Client: The target is a bacterial DUF433 domain-containing protein: MERKKSMGIHELVTIDPEILSGQPVFSGTRVPIDSLFDHLEAGVSLDDYLDDFPSVTRNQAVALLEAANRLLSSKHIERLYEAVTG

The starting nanobody, numbered sequentially along its chain, is: QVQLQESGGGLVQAGDSLRLSCTTSGSSLSDFAMGWFRQAPGEEREFGASIDFDGNAKYADSVKGRFTISRDNAKNTVYLQMNSLKAEDTAVYYCAAGLYLSIRVVSGVEYWGQGTQVTVSS

In silico complex, binder last:
Amino acid sequence: MERKKSMGIHELVTIDPEILSGQPVFSGTRVPIDSLFDHLEAGVSLDDYLDDFPSVTRNQAVALLEAANRLLSSKHIERLYEAVTG
Amino acid sequence: QVQLQESGGGLVQAGDSLRLSCTTSGSSLSDFAMGWFRQAPGEEREFGASIDFDGNAKYADSVKGRFTISRDNAKNTVYLQMNSLKAEDTAVYYCAAGLYLSIRVVSGVEYWGQGTQVTVSS
């Protein structure tokens, strides 16, 4: 069987009560996944983010962005956006 | 709720050393990345130093080699040893706690202390 490689959720995100009280982190790290969005939102490049958080791999960061894209890019985006902002 | 209380600020002369302390209450220090930011008059708060859960430290280039951050989890206290102080180090120094701390963004900071003034005269 052949498939295009995408990172499974357990390879990407860990939720463990003993790590940052269960905050979602990049697997294998103690770096919260929201730190990536915070940096990109502030105009920090992905390269600079990865230099500052070297335990996070580029594959993990890109995979998280792709997962967010797939979850949000749907015909339900208006309802989803209102639900989290409103 | 977490509260951060700084101490150890004061007036010193260039070349002197000073040690800041930050004591946490309301939660264990081991739950946070801890750090020190500083703010000179009319400027934005800027990253000074941070120490992670494993004791690994990061420093702004302007203080690297002169400042040392350390933590004592048993005392819920973080220290900033400031050596070879310069007039440019004059600022209010803020203790910070968060799930991550970054030299580029402050959005990872969840709690700030009230600040302690450090003044370095020539």

Consultant: All structures and changes in binding discussed here are computed, and none has been confirmed by measurement.

Client: The first variant has I to R at position 103 in CDR3, where the isoleucine grazes target D52. Is it an improvement?

Consultant: Yes, a large predicted improvement, and it becomes the parent. R103 forms a salt bridge with target D52, and binder D31 gains one with target R30. A positive side chain probably suits this acidic patch.

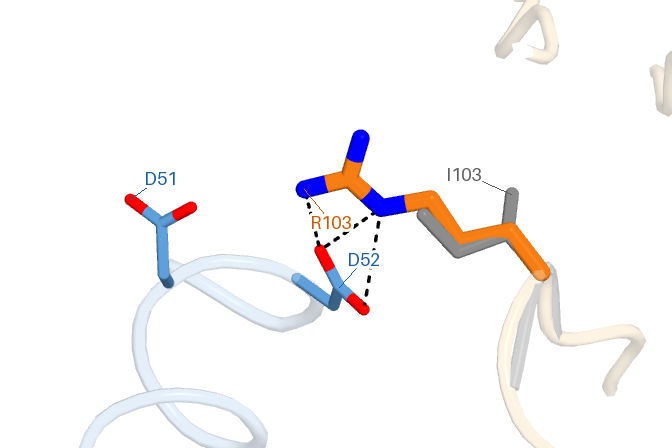
I to R at position 103 beside target D51 and D52, with the old side chain gray, the new one orange and target residues blue. Each close-up shows one of several predicted models, with close polar atoms joined by dashes; the text follows the consensus of the predictions, so the two can differ.

Client: In CDR3, L99 rests on target L20 and Q23, and V105 on target H39. What do L to P at position 99 and V to L at position 105 do to affinity?

Consultant: They raise predicted affinity, and both carry forward. P99 keeps the same partners, L105 also reaches target D38, and binder F32 now meets target L20. Proline may stiffen the loop while leucine extends its reach, but their contributions are not separated.

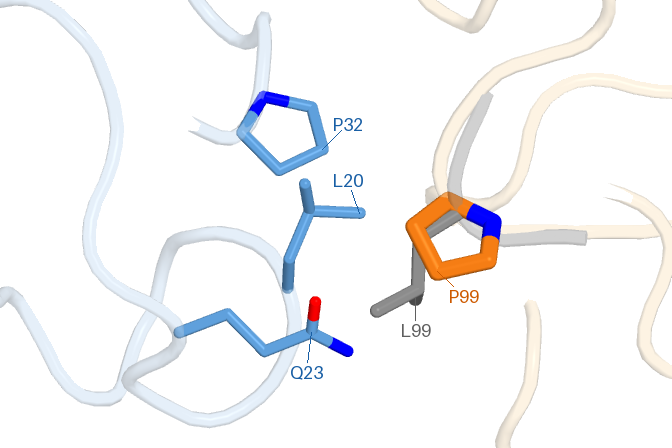
L to P at position 99, with target L20, Q23 and P32.

Client: Binder F53 in CDR2 lies against target R30, and S107 in CDR3 brushes target D38. How do F to Q at position 53 and S to Y at position 107 change binding?

Consultant: They sharply erode predicted binding, so the parent stays. Q53 still meets target R30, and Y107 presses against target D38. The contacts don't explain the drop, though an aromatic ring may suit arginine's flat face better than glutamine does.

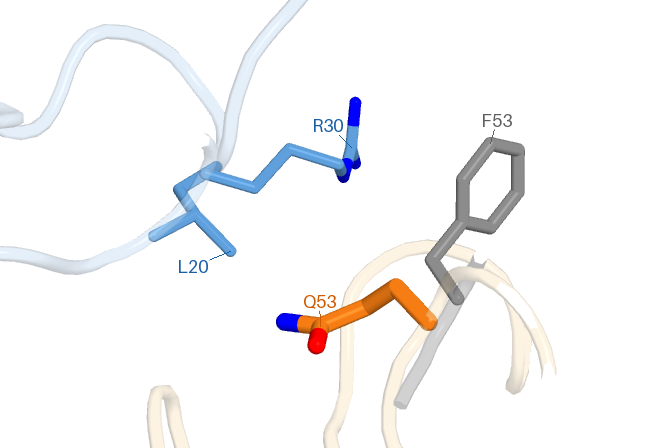
F to Q at position 53, with target L20 and R30.

Client: D54 in CDR2 forms a salt bridge with target R30, and S102 in CDR3 hydrogen-bonds to target H39. Do D to A at position 54 and S to G at position 102 improve on the parent?

Consultant: No, they are a big predicted step backward, and the binder cannot be placed reliably. Both remove a polar group, and glycine may loosen the loop, so either could be responsible.

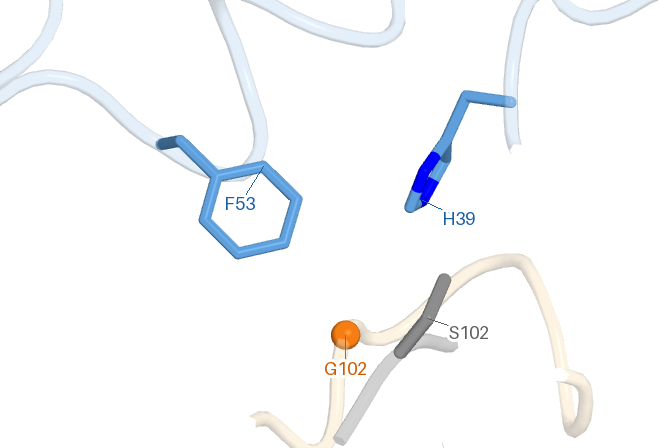
S to G at position 102, with target H39 and F53.

Client: D31 in CDR1 hydrogen-bonds to the backbone of target L20 and pairs with target R30. Y100 in CDR3 sits among target P32, S35, D38, H39 and F53, hydrogen-bonding to D38. What do D to E at position 31 and Y to F at position 100 do to affinity?

Consultant: They lower it steeply in the prediction. E31 only skims the target, and F100 loses target D38 while keeping its other neighbors. Aspartate's shorter reach and tyrosine's hydroxyl may both matter.

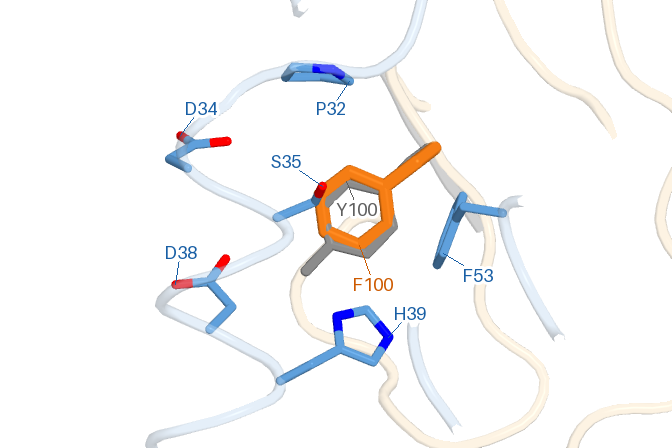
Y to F at position 100, with target P32, D34, S35, D38, H39 and F53.

Client: Binder D31 and D54 both pair with target R30. How do D to L at position 31 and D to V at position 54 change binding?

Consultant: They badly erode modelled binding. L31 touches target R30 and makes a backbone hydrogen bond to it, while V54 has no lasting contact. Removing both negative charges probably leaves that arginine poorly compensated.

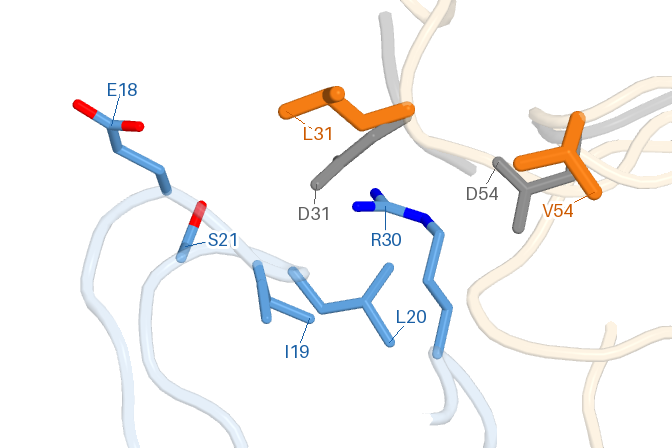
D to L at position 31 and D to V at position 54, with target E18 through S21 and R30.

Client: Binder F32 in CDR1 leans on target L20, and binder F53 on target R30. Are F to I at position 32 and F to I at position 53 an improvement?

Consultant: No, they are a predicted step backward. I32 hardly reaches target L20, although I53 stays against target R30. Branched side chains probably cover these residues less well than broad rings do.

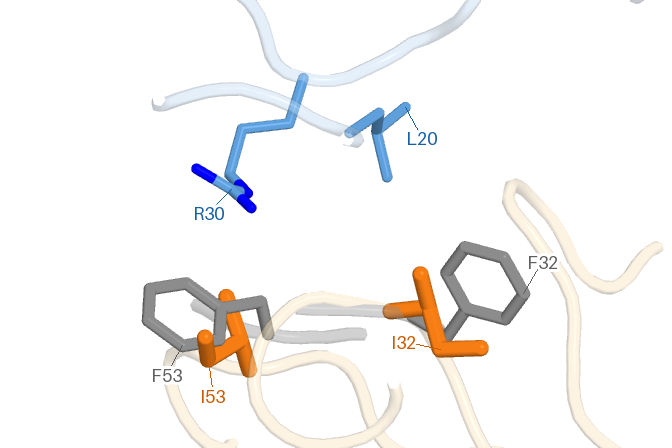
F to I at positions 32 and 53, with target L20 and R30.

Client: Binder P99 contacts target L20 and Q23. What does P to N at position 99 do to affinity?

Consultant: It lowers predicted affinity. N99 loses target Q23, and although binder F53 gains target L20, binder D31 lets go of target L20 and R30. This lone replacement suggests that proline helps hold the neighboring loops in position.

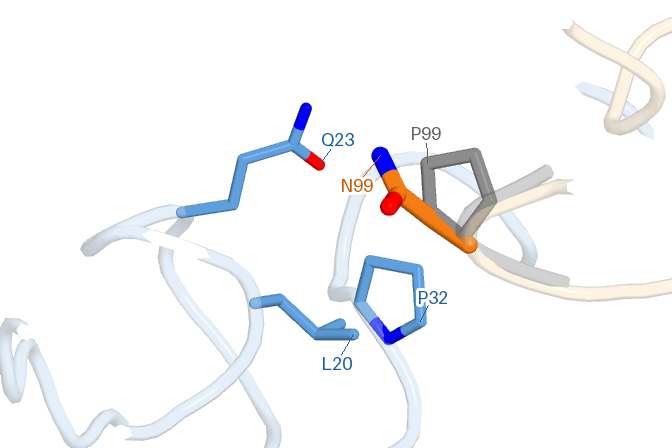
P to N at position 99, with target L20, Q23 and P32.

Client: With P99 again on target L20 and Q23, and E110 in CDR3 grazing that Q23, how do P to L at position 99 and E to Q at position 110 change binding?

Consultant: They greatly erode predicted binding. L99 keeps only target Q23, Q110 makes no steady contact, and binder F32 loses target L20. That fits a shaping role for proline, though the lost charge may contribute.

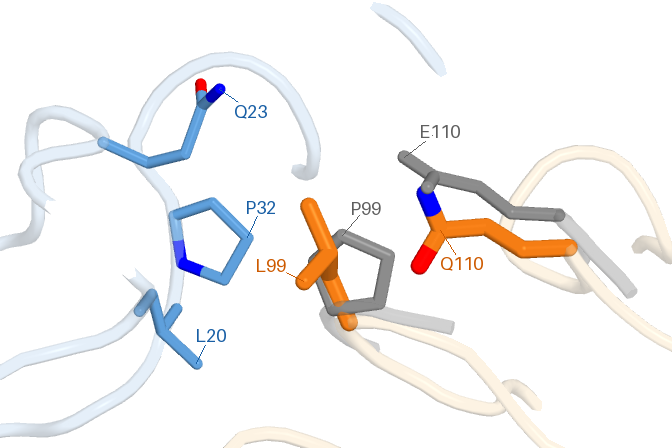
P to L at position 99 and E to Q at position 110, with target L20, Q23 and P32.

Client: Binder D54 pairs with target R30, while R104 in CDR3 lies on target V44 and forms salt bridges with target D48 and D52. Do D to W at position 54 and R to Y at position 104 beat the parent?

Consultant: Yes, they are a predicted improvement, and this variant becomes the parent. W54 covers target G28, T29 and R30, and Y104 spans target H39, V44, D48 and D52. Binder D31 adds contacts with target R30, while binder R103 loses its salt bridge to target D52. Broad aromatic packing seems to outweigh the lost charge pairs, though neither replacement can be credited alone.

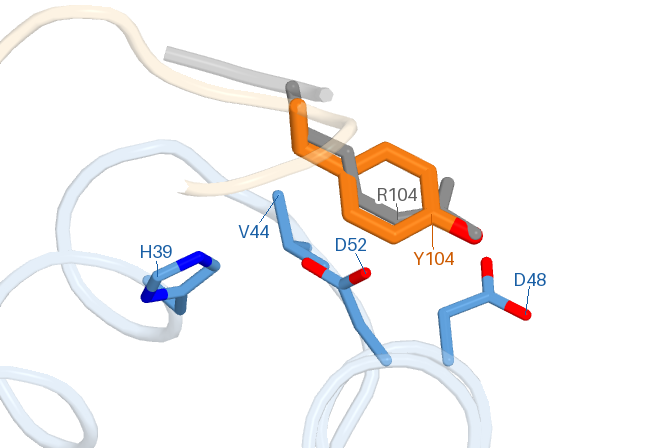
R to Y at position 104, with target H39, V44, D48 and D52.

Client: Binder S102 now hydrogen-bonds to target H39 and D52 and touches target F53, and Y104 stretches from target H39 to D52. What do S to V at position 102 and Y to W at position 104 do to affinity?

Consultant: They lower predicted affinity drastically, leaving no trustworthy binding pose. Valine cannot make serine's side-chain hydrogen bonds, a plausible cause, but this pair cannot rule out the larger ring.

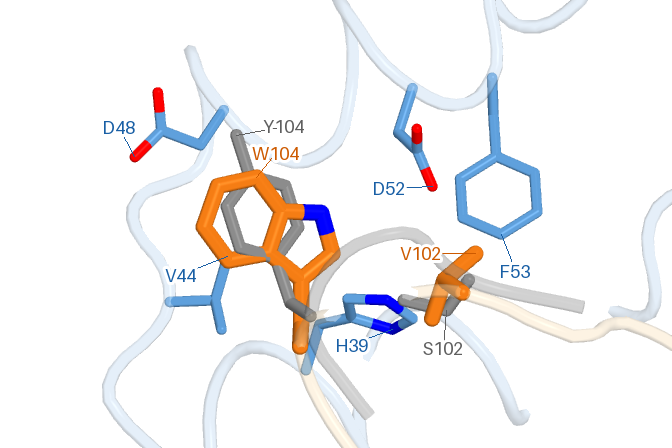
S to V at position 102 and Y to W at position 104, with target H39, V44, D48, D52 and F53.

Client: In CDR3, L101 skims target F53, while R103 pairs with target D51 and makes a backbone hydrogen bond to target D52. How do L to D at position 101 and R to Y at position 103 change binding?

Consultant: They severely erode expected binding, and no dependable pose emerges. Removing a positive charge and adding a negative one probably works against this acidic surface.

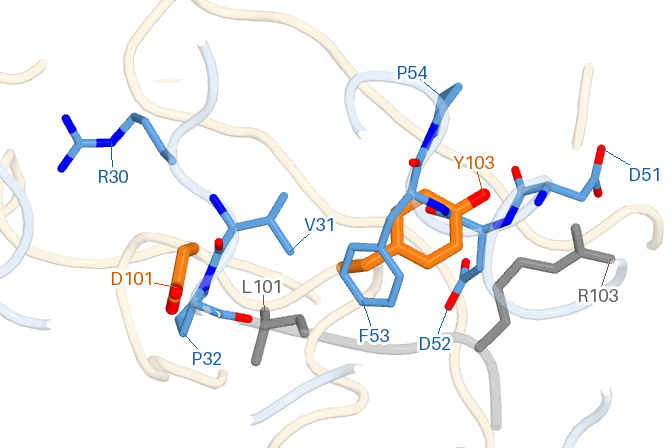
L to D at position 101 and R to Y at position 103, overlaid on the parent's pose, with target residues including D51, D52 and F53.

Client: Binder F32 rests on target L20, and K58 in CDR2 holds target D52 through a salt bridge and a hydrogen bond to its backbone. Are F to T at position 32 and K to Y at position 58 an improvement?

Consultant: No, they are a large predicted step backward. T32 scarcely meets target L20, Y58 only brushes target D52 and P54, and binder D31 loses target L20. Binder P99 and R103 gain contacts, but apparently cannot make up for weakening two separate anchors.

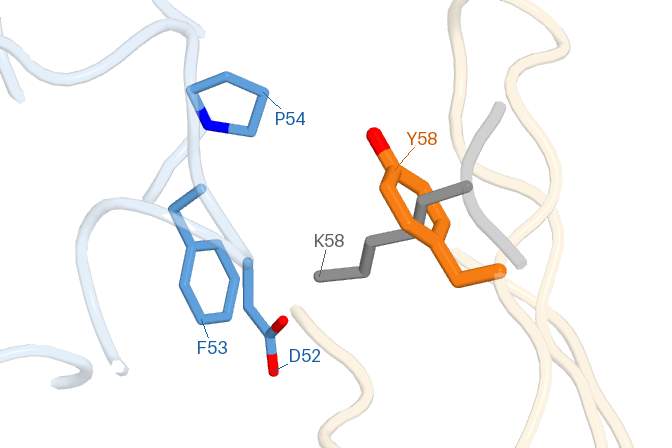
K to Y at position 58, with target D52, F53 and P54.

Client: Binder S102 bonds to target H39 and D52, and L105 lies across target D38, H39 and A42. What do S to F at position 102 and L to I at position 105 do to affinity?

Consultant: They lower it heavily in the prediction, with no reliable placement. Every variant lacking S102 has behaved this way, suggesting a need for its small hydroxyl side chain, although each carries a second replacement.

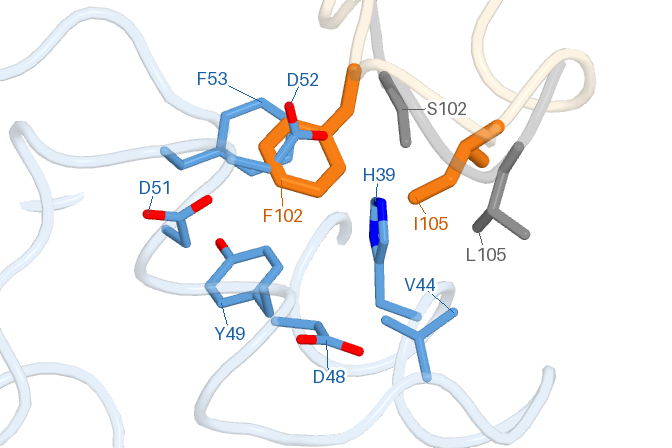
S to F at position 102 and L to I at position 105, overlaid on the parent's pose, with target residues including H39, D52 and F53.

Client: Binder D31 grips target L20 and R30, and S107 lightly touches target D38. How do D to Y at position 31 and S to G at position 107 change binding?

Consultant: They strongly erode computed binding. Y31 lies on target E18 and L20 without aspartate's polar bonds, G107 has no lasting contact, and binder W54 loses target G28 and T29. Losing the aspartate seems the likelier cause.

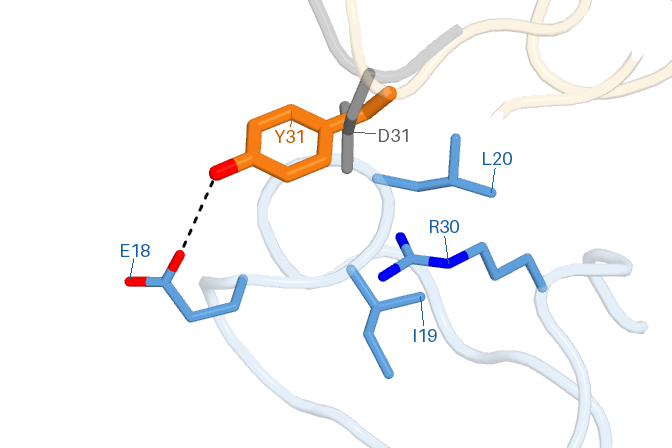
D to Y at position 31, with target E18, I19, L20 and R30.

Client: Binder Y104 covers target H39, V44, D48 and D52, and S107 still grazes target D38. Do Y to W at position 104 and S to A at position 107 improve on the parent?

Consultant: No, they are predicted to be on par, so the parent stays. W104 keeps the same partners and adds a hydrogen bond to the backbone of target D48, while A107 remains peripheral. Either ring seems to fit, which points to V102 as the problem in the earlier pairing.

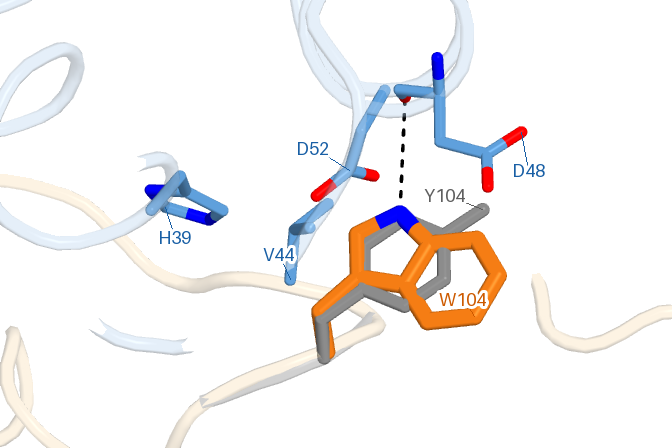
Y to W at position 104, with target H39, V44, D48 and D52.

Client: Which design is best overall?

Consultant: The one carrying W54, P99, R103, Y104 and L105, which is predicted to bind far better than the starting nanobody: QVQLQESGGGLVQAGDSLRLSCTTSGSSLSDFAMGWFRQAPGEEREFGASIDFWGNAKYADSVKGRFTISRDNAKNTVYLQMNSLKAEDTAVYYCAAGPYLSRYLVSGVEYWGQGTQVTVSS

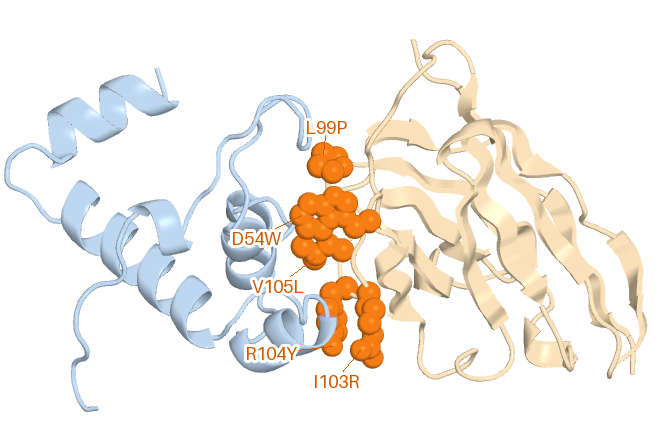
The final complex, with the target pale blue, the binder pale orange and the replaced side chains as orange spheres.

Client: What does this target want from a binder?

Consultant: Around target L20 and R30, the predictions favor binder aspartate at position 31 and aromatic rings at 32, 53 and 54, with proline at 99 probably supporting the arrangement. Around target D38 and H39, they favor tyrosine at 100, serine at 102 and leucine at 105. By target D51 and D52, they favor positive side chains at 58 and 103, while tyrosine or tryptophan at 104 covers target V44 and its neighbors.

They argue against replacing binder D31, P99 or S102, removing the hydroxyl at 100, trading the rings for smaller side chains, or making CDR3 more negative. Most of these preferences come from paired replacements, so their individual weights remain uncertain.